Biochemist: A tryptophan on a loop stands out at this site on GADD45 gamma, the growth arrest and DNA damage-inducible protein. The target sequence is: VLLRVTKVDNRITMTLEEIHGQENTVEAGDRMMCAGSALEELLVSAKKQENLTVGVYESAKVMNVDPDSVAFCVLATDEEYECDIALQIHFTLIQAFCFDNDINIVRVNDIQRLAEIVGSDESGEPQDAHCILVTNPNLDSWKDPALEKLSLFCEESRNVYEWVPAITLPER

The starting nanobody is: QLQLVESGGGLVQAGGSMRLSCAASGTIGNYLMGWHRQAPGKQRELVAKIIFDFTNYDDSVKGRFTISRDNTKNTVYLQMNSLKVEDTAVYYCAAEPLFSFSRPYWGQGTQVTVSS

Predicted structure:
């Protein structure tokens, strides 16, 4: 109950933005590690299956045309982009689409790490990792344990904390 | 720094109606606004959320509760109809910033008690 990282919060209640926690600081730290690991696993798995859409523009297209195919959404920003009004508008619209279509969505404050995970496009150019979608276009029972873990994480966050929780990816 | 103050709670008989209000100290247009509730001994749960004209409701309240807002008064409302004893809880207003990683702002809560 006395672990340092969990102490930045109150003794019993924690905000998702700081720890992604529940009521116990130790359990909040474990929960954050699980969510971060699950997100990395999901992105790696989805990349191998060619089920990723990367980029704000490309993601908006998929959401507008076929929102039922979207299984999960990741938004990424950091302090460098805090004054980028165009990005803020796009993020607001993407969040509203996810809200309207019941798409689970999280935020990550490590764009470089996400860009490393998703890699370059077909022409070798770096991809815009500000928005990443995980898709399931056939609506098949693609069963990824990481997606299930993240869905439960998001469901708890919507009830107890915030609609769009922040996740910290594991260190390399 | 947004402050939120809930009002309108109280005692009501099952089957009755009640309207909660949440007055914000500033502009609410760029926030995901919502209502949560926490019954004694239970974890806080989502009741309703609103962004722009889009709304989302917990299944337990669909058809009975309606969230709305008035941007000119910086106020969010929760109209609660056909109230059940199970709706007894402290109701909290929340404002979630849409872009930053800042924590949501929460009100202090208003008690709703539904008697049979």
């Amino acid at each position: 109950v006395l672990l340092r990282v969990t102490k930045v919060d109150n003794r019993i209640t924690m905000t998702l933005e700081e720890i992604h926690g529940q009521e116990n600081t130790v359990e909040a730290g474990d929960r954050m590690m699980c969510a971060g690991s699950a997100l990395e696993e999901l992105l790696v798995s989805a990349k191998k299956q060619e089920n990723l859409t990367v980029g704000v523009y490309e993601s908006a297209k998929v959401m507008n045309v076929d929102p039922d195919s979207v299984a999960f959404c990741v938004l990424a920003t950091d302090e460098e982009y805090e004054c980028d009004i165009a990005l803020q508008i796009h993020f607001t619209l993407i969040q509203a689409f996810c809200f309207d279509n019941d798409i689970n969505i999280v935020r990550v404050n490590d764009i470089q790490r996400l860009a490393e995970i998703v890699g370059s496009d077909e022409s070798g150019e770096p991809q815009d990792a500000h928005c990443i979608l995980v898709t399931n276009p056939n609506l098949d029972s693609w069963k990824d344990p990481a997606l299930e873990k993240l869905s439960l994480f998001c469901e708890e966050s919507r009830n107890v904390y915030e609609w769009v929780p922040a996740i910290t990816l594991p260190e390399r | 720094q947004l402050q939120l103050v809930e009002s309108g709670g109280g005692l009501v008989q099952a089957g009755g109606s009640m309207r909660l209000s949440c007055a914000a100290s500033g502009t609410i247009g760029n926030y995901l606004m919502g209502w949560h509730r926490q019954a004694p001994g239970k974890q806080r749960e989502l009741v309703a959320k609103i962004i722009f004209d889009f709304t989302n409701y917990d299944d337990s309240v669909k058809g009975r509760f309606t969230i709305s807002r008035d941007n000119t008064k910086n106020t969010v409302y929760l109209q609660m109809n056909s109230l059940k004893v199970e709706d007894t809880a402290v109701y909290y207003c929340a404002a979630e910033p849409l872009f930053s990683f800042s924590r949501p702002y929460w009100g202090q809560g208003t008690q709703v008690t539904v008697s049979s």

Numbering each chain sequentially, with no antibody scheme, how do they meet?

Structural biologist: Every structure and binding effect here comes from computation, not measurement. That tryptophan, target W163, touches binder L32 in CDR1, L46 in the framework, N56 in CDR2 and E96 in CDR3. CDR2 also covers the target helix bearing A96, F99 and D100, while CDR3 reaches target T77 and R107 on the strands.

Biochemist: Taking that nanobody as the baseline, is the L32W candidate a stronger binder?

Structural biologist: No, it is predicted to be far weaker. Binder L32 rests against target F99 and W163, and with tryptophan there the nanobody has no reliable placement. The space beside those two rings probably cannot take something so bulky.

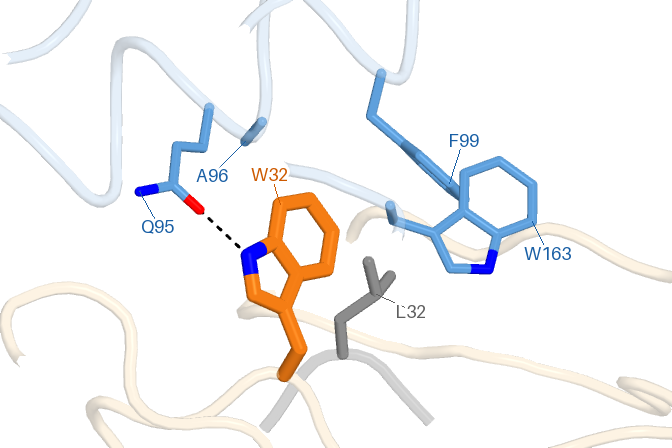
L32W is shown with the old side chain gray, the new one orange, and target Q95, A96, F99 and W163 blue. Throughout, dashed lines are the polar contacts of just the one model drawn; the text follows the consensus of the predictions, so the two can differ.

Biochemist: Judge N56P: does binding to the target drop?

Structural biologist: Yes, predicted binding drops sharply. Binder N56 touches target F99 and W163 and hydrogen-bonds to D102, whereas proline yields no convincing complex. Proline cannot donate a hydrogen bond and restricts the backbone, and either could upset CDR2.

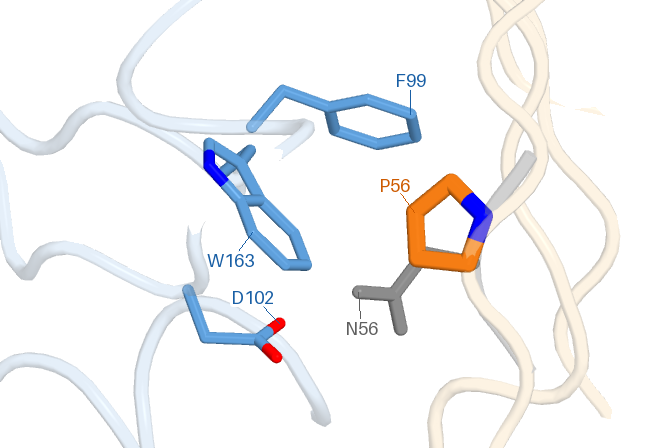
N56P is laid onto the earlier pose beside target F99, D102 and W163.

Biochemist: Can I order I51L without worrying about losing binding?

Structural biologist: Yes, binding is expected to improve. Both side chains lie against target A96 and F99 from CDR2. Leucine branches farther from the backbone, which may fit this hydrophobic helix face better. I51L joins the baseline.

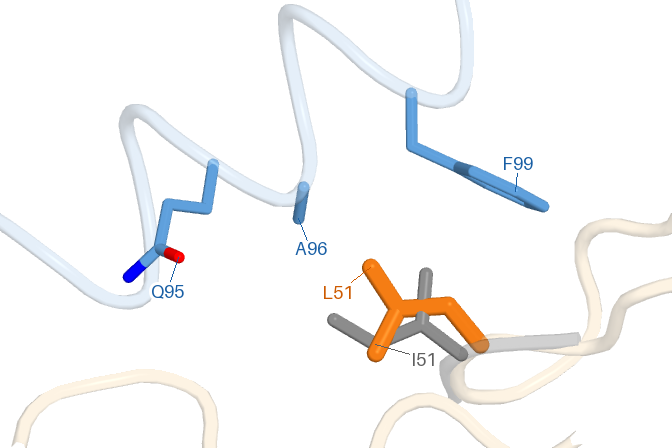
I51L appears with target Q95, A96 and F99.

Biochemist: Is S102D a stronger binder than that baseline?

Structural biologist: No, it is modelled as far weaker. Binder S102 in CDR3 has no steady target contact, and aspartate only grazes target E162. Binder L46 gains target R158, but binder F52 loses target A96 and binder L98 loses its backbone hydrogen bond to target Q95. Repulsion between the two acids may contribute.

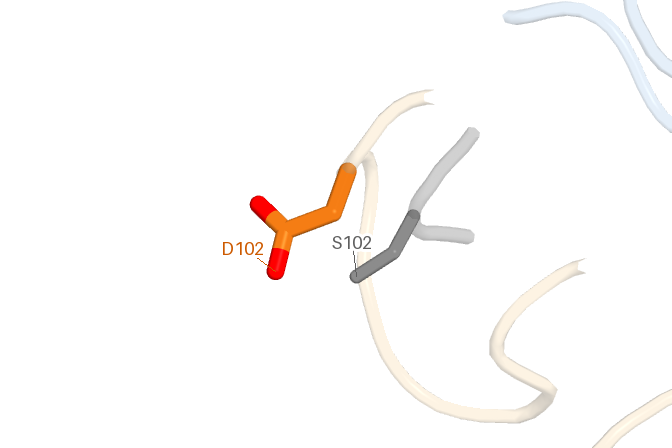
S102D is shown with no target residue close enough to draw.

Biochemist: Does binding drop with P104Y?

Structural biologist: Yes, steeply in the prediction. Tyrosine keeps this CDR3 proline's contact with target E162 and adds a hydrogen bond to the backbone of target Y161. However, binder E96 now sits close to the like-charged target E162, which might outweigh the added bond.

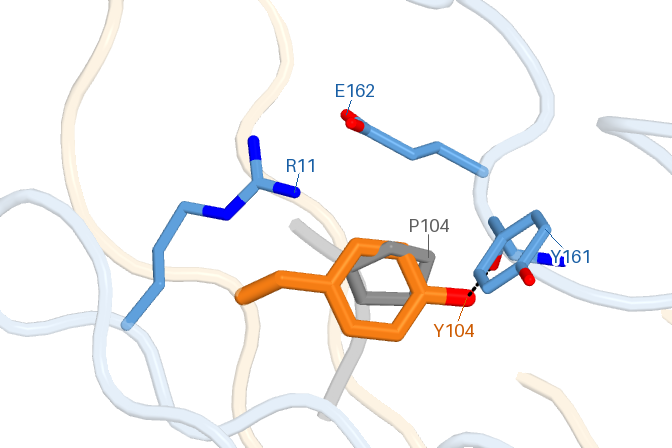
P104Y appears with target R11, Y161 and E162.

Biochemist: Can I order E96R without losing binding?

Structural biologist: No, expect a large drop. Binder E96 lies against target E162 and W163 and hydrogen-bonds to the backbone of W163 and V164. Arginine gives no dependable docked structure, plausibly because it is longer and cannot accept hydrogen bonds from that backbone.

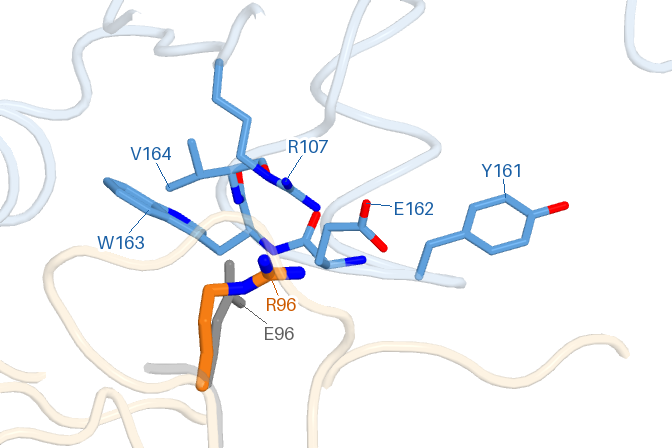
E96R is laid onto the earlier pose near target E162, W163 and V164.

Biochemist: Does T55F bind more strongly than the baseline?

Structural biologist: No, it is predicted to be equivalent. The pose shifts, but phenylalanine, like threonine, only brushes target F99. The ring apparently finds little to cover from this CDR2 position.

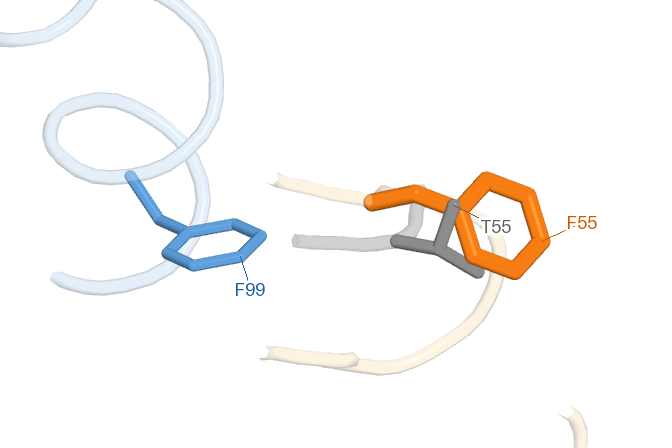
T55F appears beside target F99.

Biochemist: Judge T55V: does binding drop?

Structural biologist: No, computed binding holds steady. Valine also just grazes target F99. The nanobody shifts and binder P97 gains a backbone hydrogen bond to target R107, without evident benefit. Ties are not carried forward, so binder T55 stays.

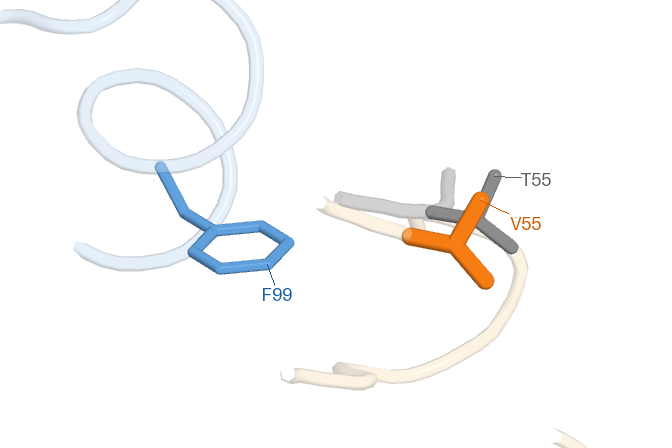
T55V appears beside target F99.

Biochemist: Could I order E96M and keep my binding?

Structural biologist: No, a severe loss is predicted, and no trustworthy complex emerges. Methionine has roughly glutamate's reach but lacks its oxygens, suggesting that hydrogen bonding to the target backbone around W163 matters more than filling the space.

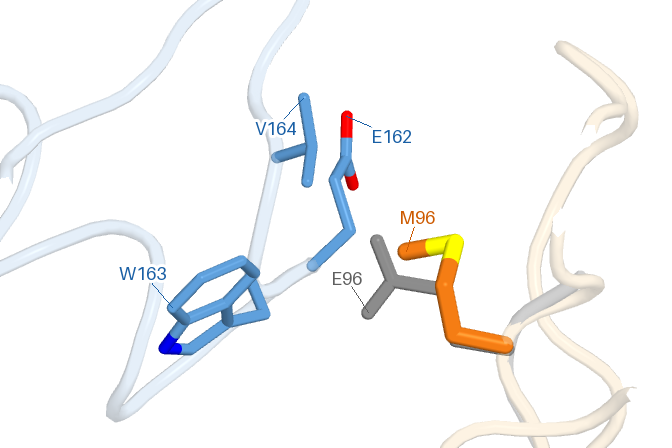
E96M is laid onto the earlier pose beside target E162, W163 and V164.

Biochemist: Is the F101L candidate stronger than the baseline?

Structural biologist: No, it is modelled as equivalent. Binder F101 in CDR3 contacts target T77 and R107, while leucine keeps only T77. The ring's packing against that arginine seems dispensable.

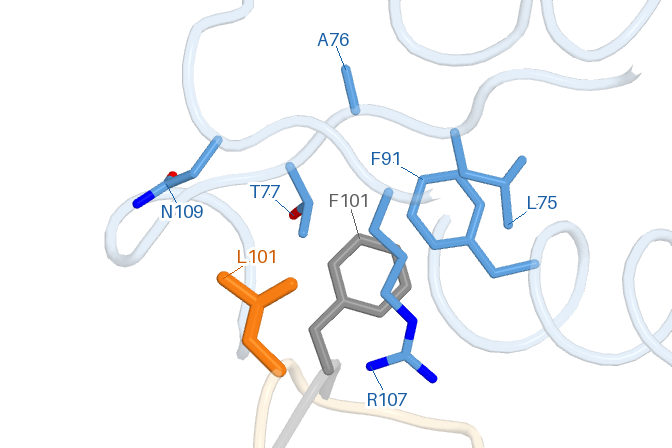
F101L appears with target L75, T77, F91 and R107.

Biochemist: What about F54L: does binding drop?

Structural biologist: No, predicted binding climbs. In the baseline, binder F54 touches target F99 and D100, and leucine reaches A96 as well. A smaller, flexible hydrophobic side chain may seat CDR2 more snugly on the helix. The baseline becomes I51L+F54L.

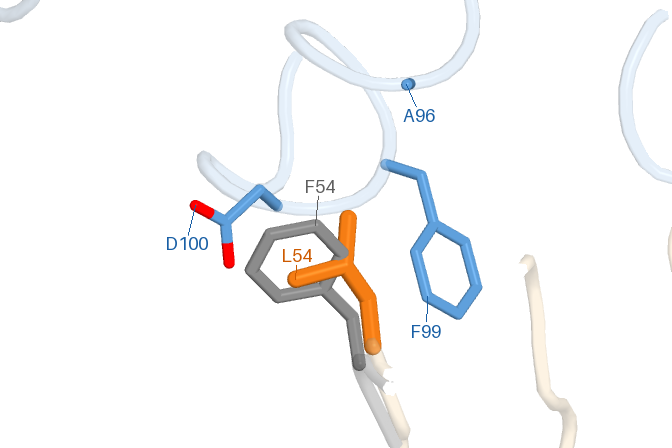
F54L appears with target A96, F99 and D100.

Biochemist: Can I order R103K without risking binding?

Structural biologist: Yes, binding is expected to hold steady. Either residue offers a positive charge from CDR3 and scarcely meets target E162. Binder K49 picks up target W163, but the baseline stands.

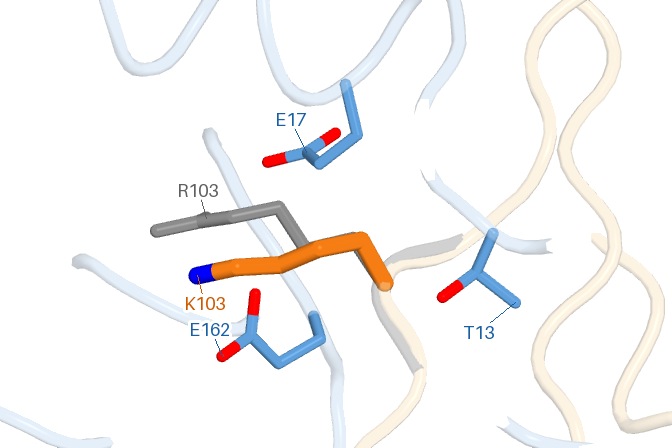
R103K appears near target T13, E17 and E162, with the old binder laid onto the new pose.

Biochemist: Is P104F a stronger binder than the baseline?

Structural biologist: No, the prediction is about level. Phenylalanine keeps target E162 and adds W163, which binder H36, L46 and A94 also reach in a shifted pose. Meanwhile binder R44 loses its hydrogen bond to target V160, and binder E96 loses its packing against target E162. The gains and losses may cancel.

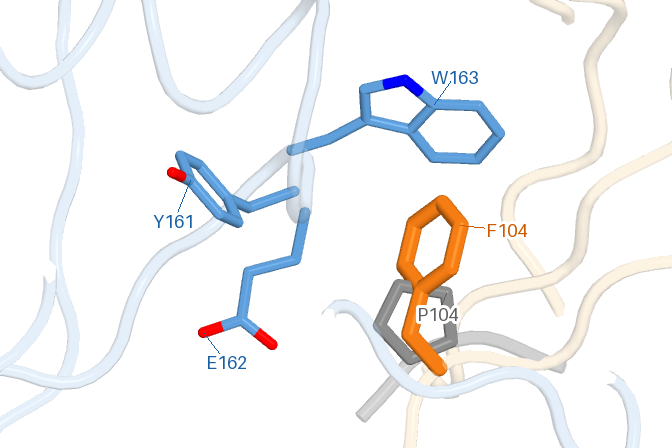
P104F appears with target Y161, E162 and W163, with the old binder laid onto the new pose.

Biochemist: Judge F101S: does binding fall?

Structural biologist: No, modelled binding holds. In this baseline, binder F101 touches target T77, R107, V108, N109 and A166. With serine the pose shifts, and that packing gives way to a backbone hydrogen bond to target R107. The contacts don't explain why losing the ring costs so little.

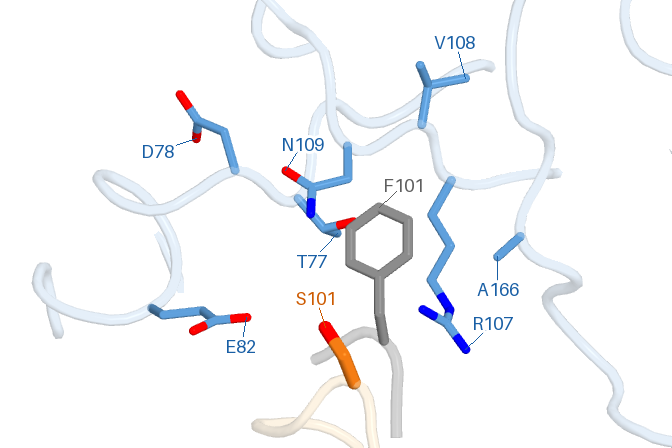
F101S appears with target T77, R107, V108, N109 and A166.

Biochemist: Can I order N56K without worrying about binding?

Structural biologist: Yes, it is predicted to improve. Lysine keeps target F99, replaces asparagine's hydrogen bond to D102 with a salt bridge, and both touches D100 and bonds to its backbone. A long, positive side chain plausibly suits this acidic patch. The pose also shifts, bringing CDR3 onto target L75 and Y81 and away from N109. The baseline takes on N56K.

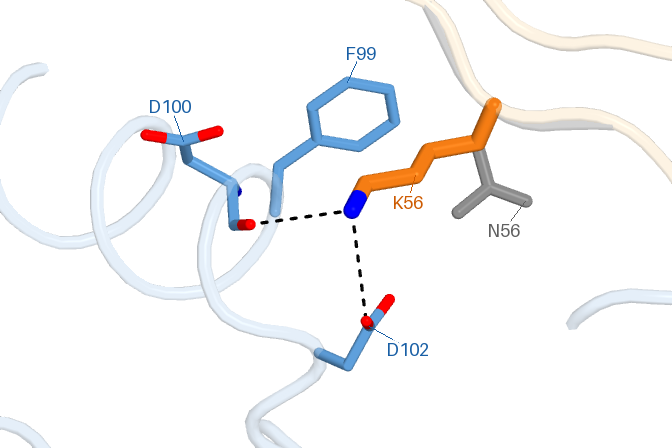
N56K appears with target F99, D100 and D102, with the old binder laid onto the new pose.

Biochemist: Is L32E stronger than that baseline?

Structural biologist: No, it is computed to be weaker. Glutamate still meets target F99 and W163, but a charge probably suits those rings less than leucine does. Binder H36 and L46 gain target W163, while CDR3 loses some packing against target Q95 and L75.

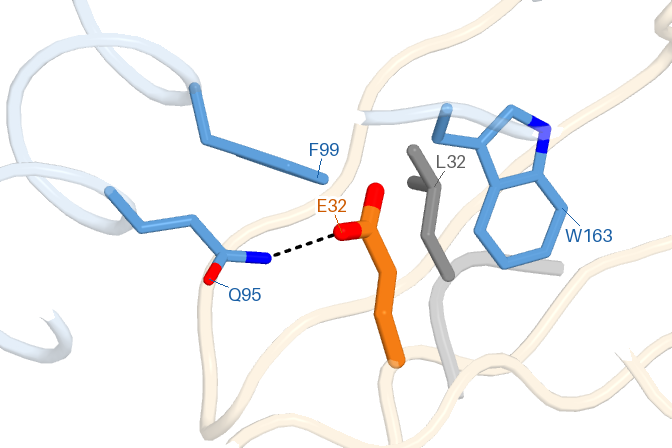
L32E appears with target Q95, F99 and W163.

Biochemist: Does the P104N mutation make binding drop?

Structural biologist: No, predicted binding stays level. Asparagine keeps target E162 and bonds to the backbone of Y161, while the pose shifts and binder F101 loses its bond to target R107. Tyrosine makes a bond to target Y161 too, so that bond alone is unlikely to decide either outcome.

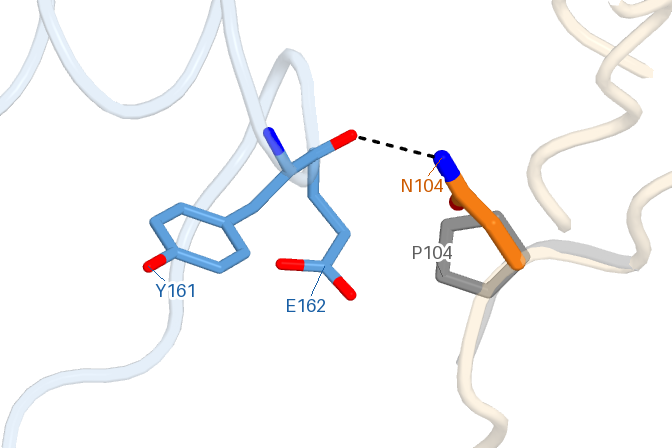
P104N appears with target Y161 and E162, with the old binder laid onto the new pose.

Biochemist: Can I order E96N without losing binding?

Structural biologist: Yes, it is expected to hold steady. Asparagine gives up target E162 and V164 but still touches W163 and bonds to its backbone. Set beside arginine and methionine, this suggests the position needs a good hydrogen-bond acceptor more than a negative charge.

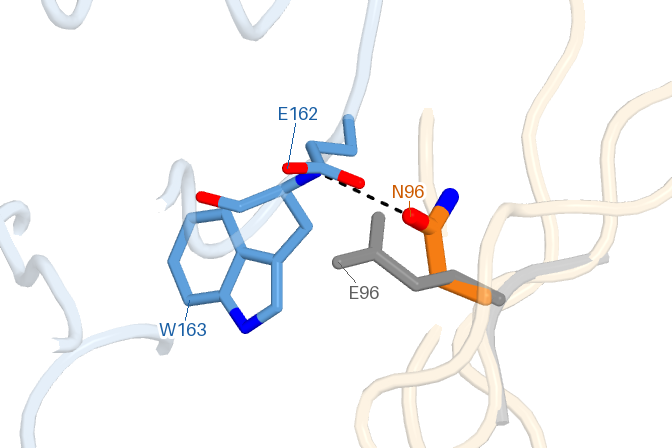
E96N appears with target E162 and W163, with the old binder laid onto the new pose.

Biochemist: Which design comes out best overall?

Structural biologist: I51L+F54L+N56K, with all its mutations in CDR2, is predicted to bind far better than the start, through a confidently modelled interface. Its sequence is: QLQLVESGGGLVQAGGSMRLSCAASGTIGNYLMGWHRQAPGKQRELVAKILFDLTKYDDSVKGRFTISRDNTKNTVYLQMNSLKVEDTAVYYCAAEPLFSFSRPYWGQGTQVTVSS

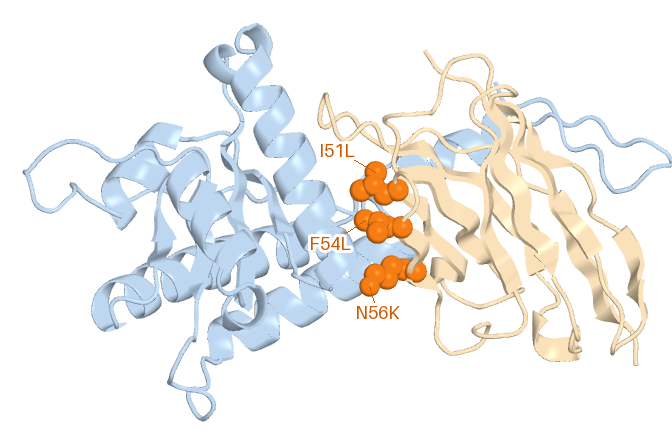
The final complex shows the target pale blue and the binder pale orange, with the I51L, F54L and N56K side chains as orange spheres.

Biochemist: So what does this target want from a binder?

Structural biologist: The predictions favor leucines at binder positions 51 and 54 against the helix around target F99, and lysine at binder 56 beside target D100 and D102. They favor a modest hydrophobic side chain at binder 32, against target F99 and W163, and an acceptor such as glutamate or asparagine at binder 96 for the backbone of target W163. Binder framework residues H36, Q43, R44 and L46 meet target N159 and V160, though no mutation tests them.

Binder 55 and 103 tolerate the substitutions tried, as does 101 despite its broad contacts, and 104 accepts phenylalanine or asparagine. On the binder, the predictions argue against tryptophan or glutamate at 32, proline at 56, arginine or methionine at 96, aspartate at 102 and tyrosine at 104.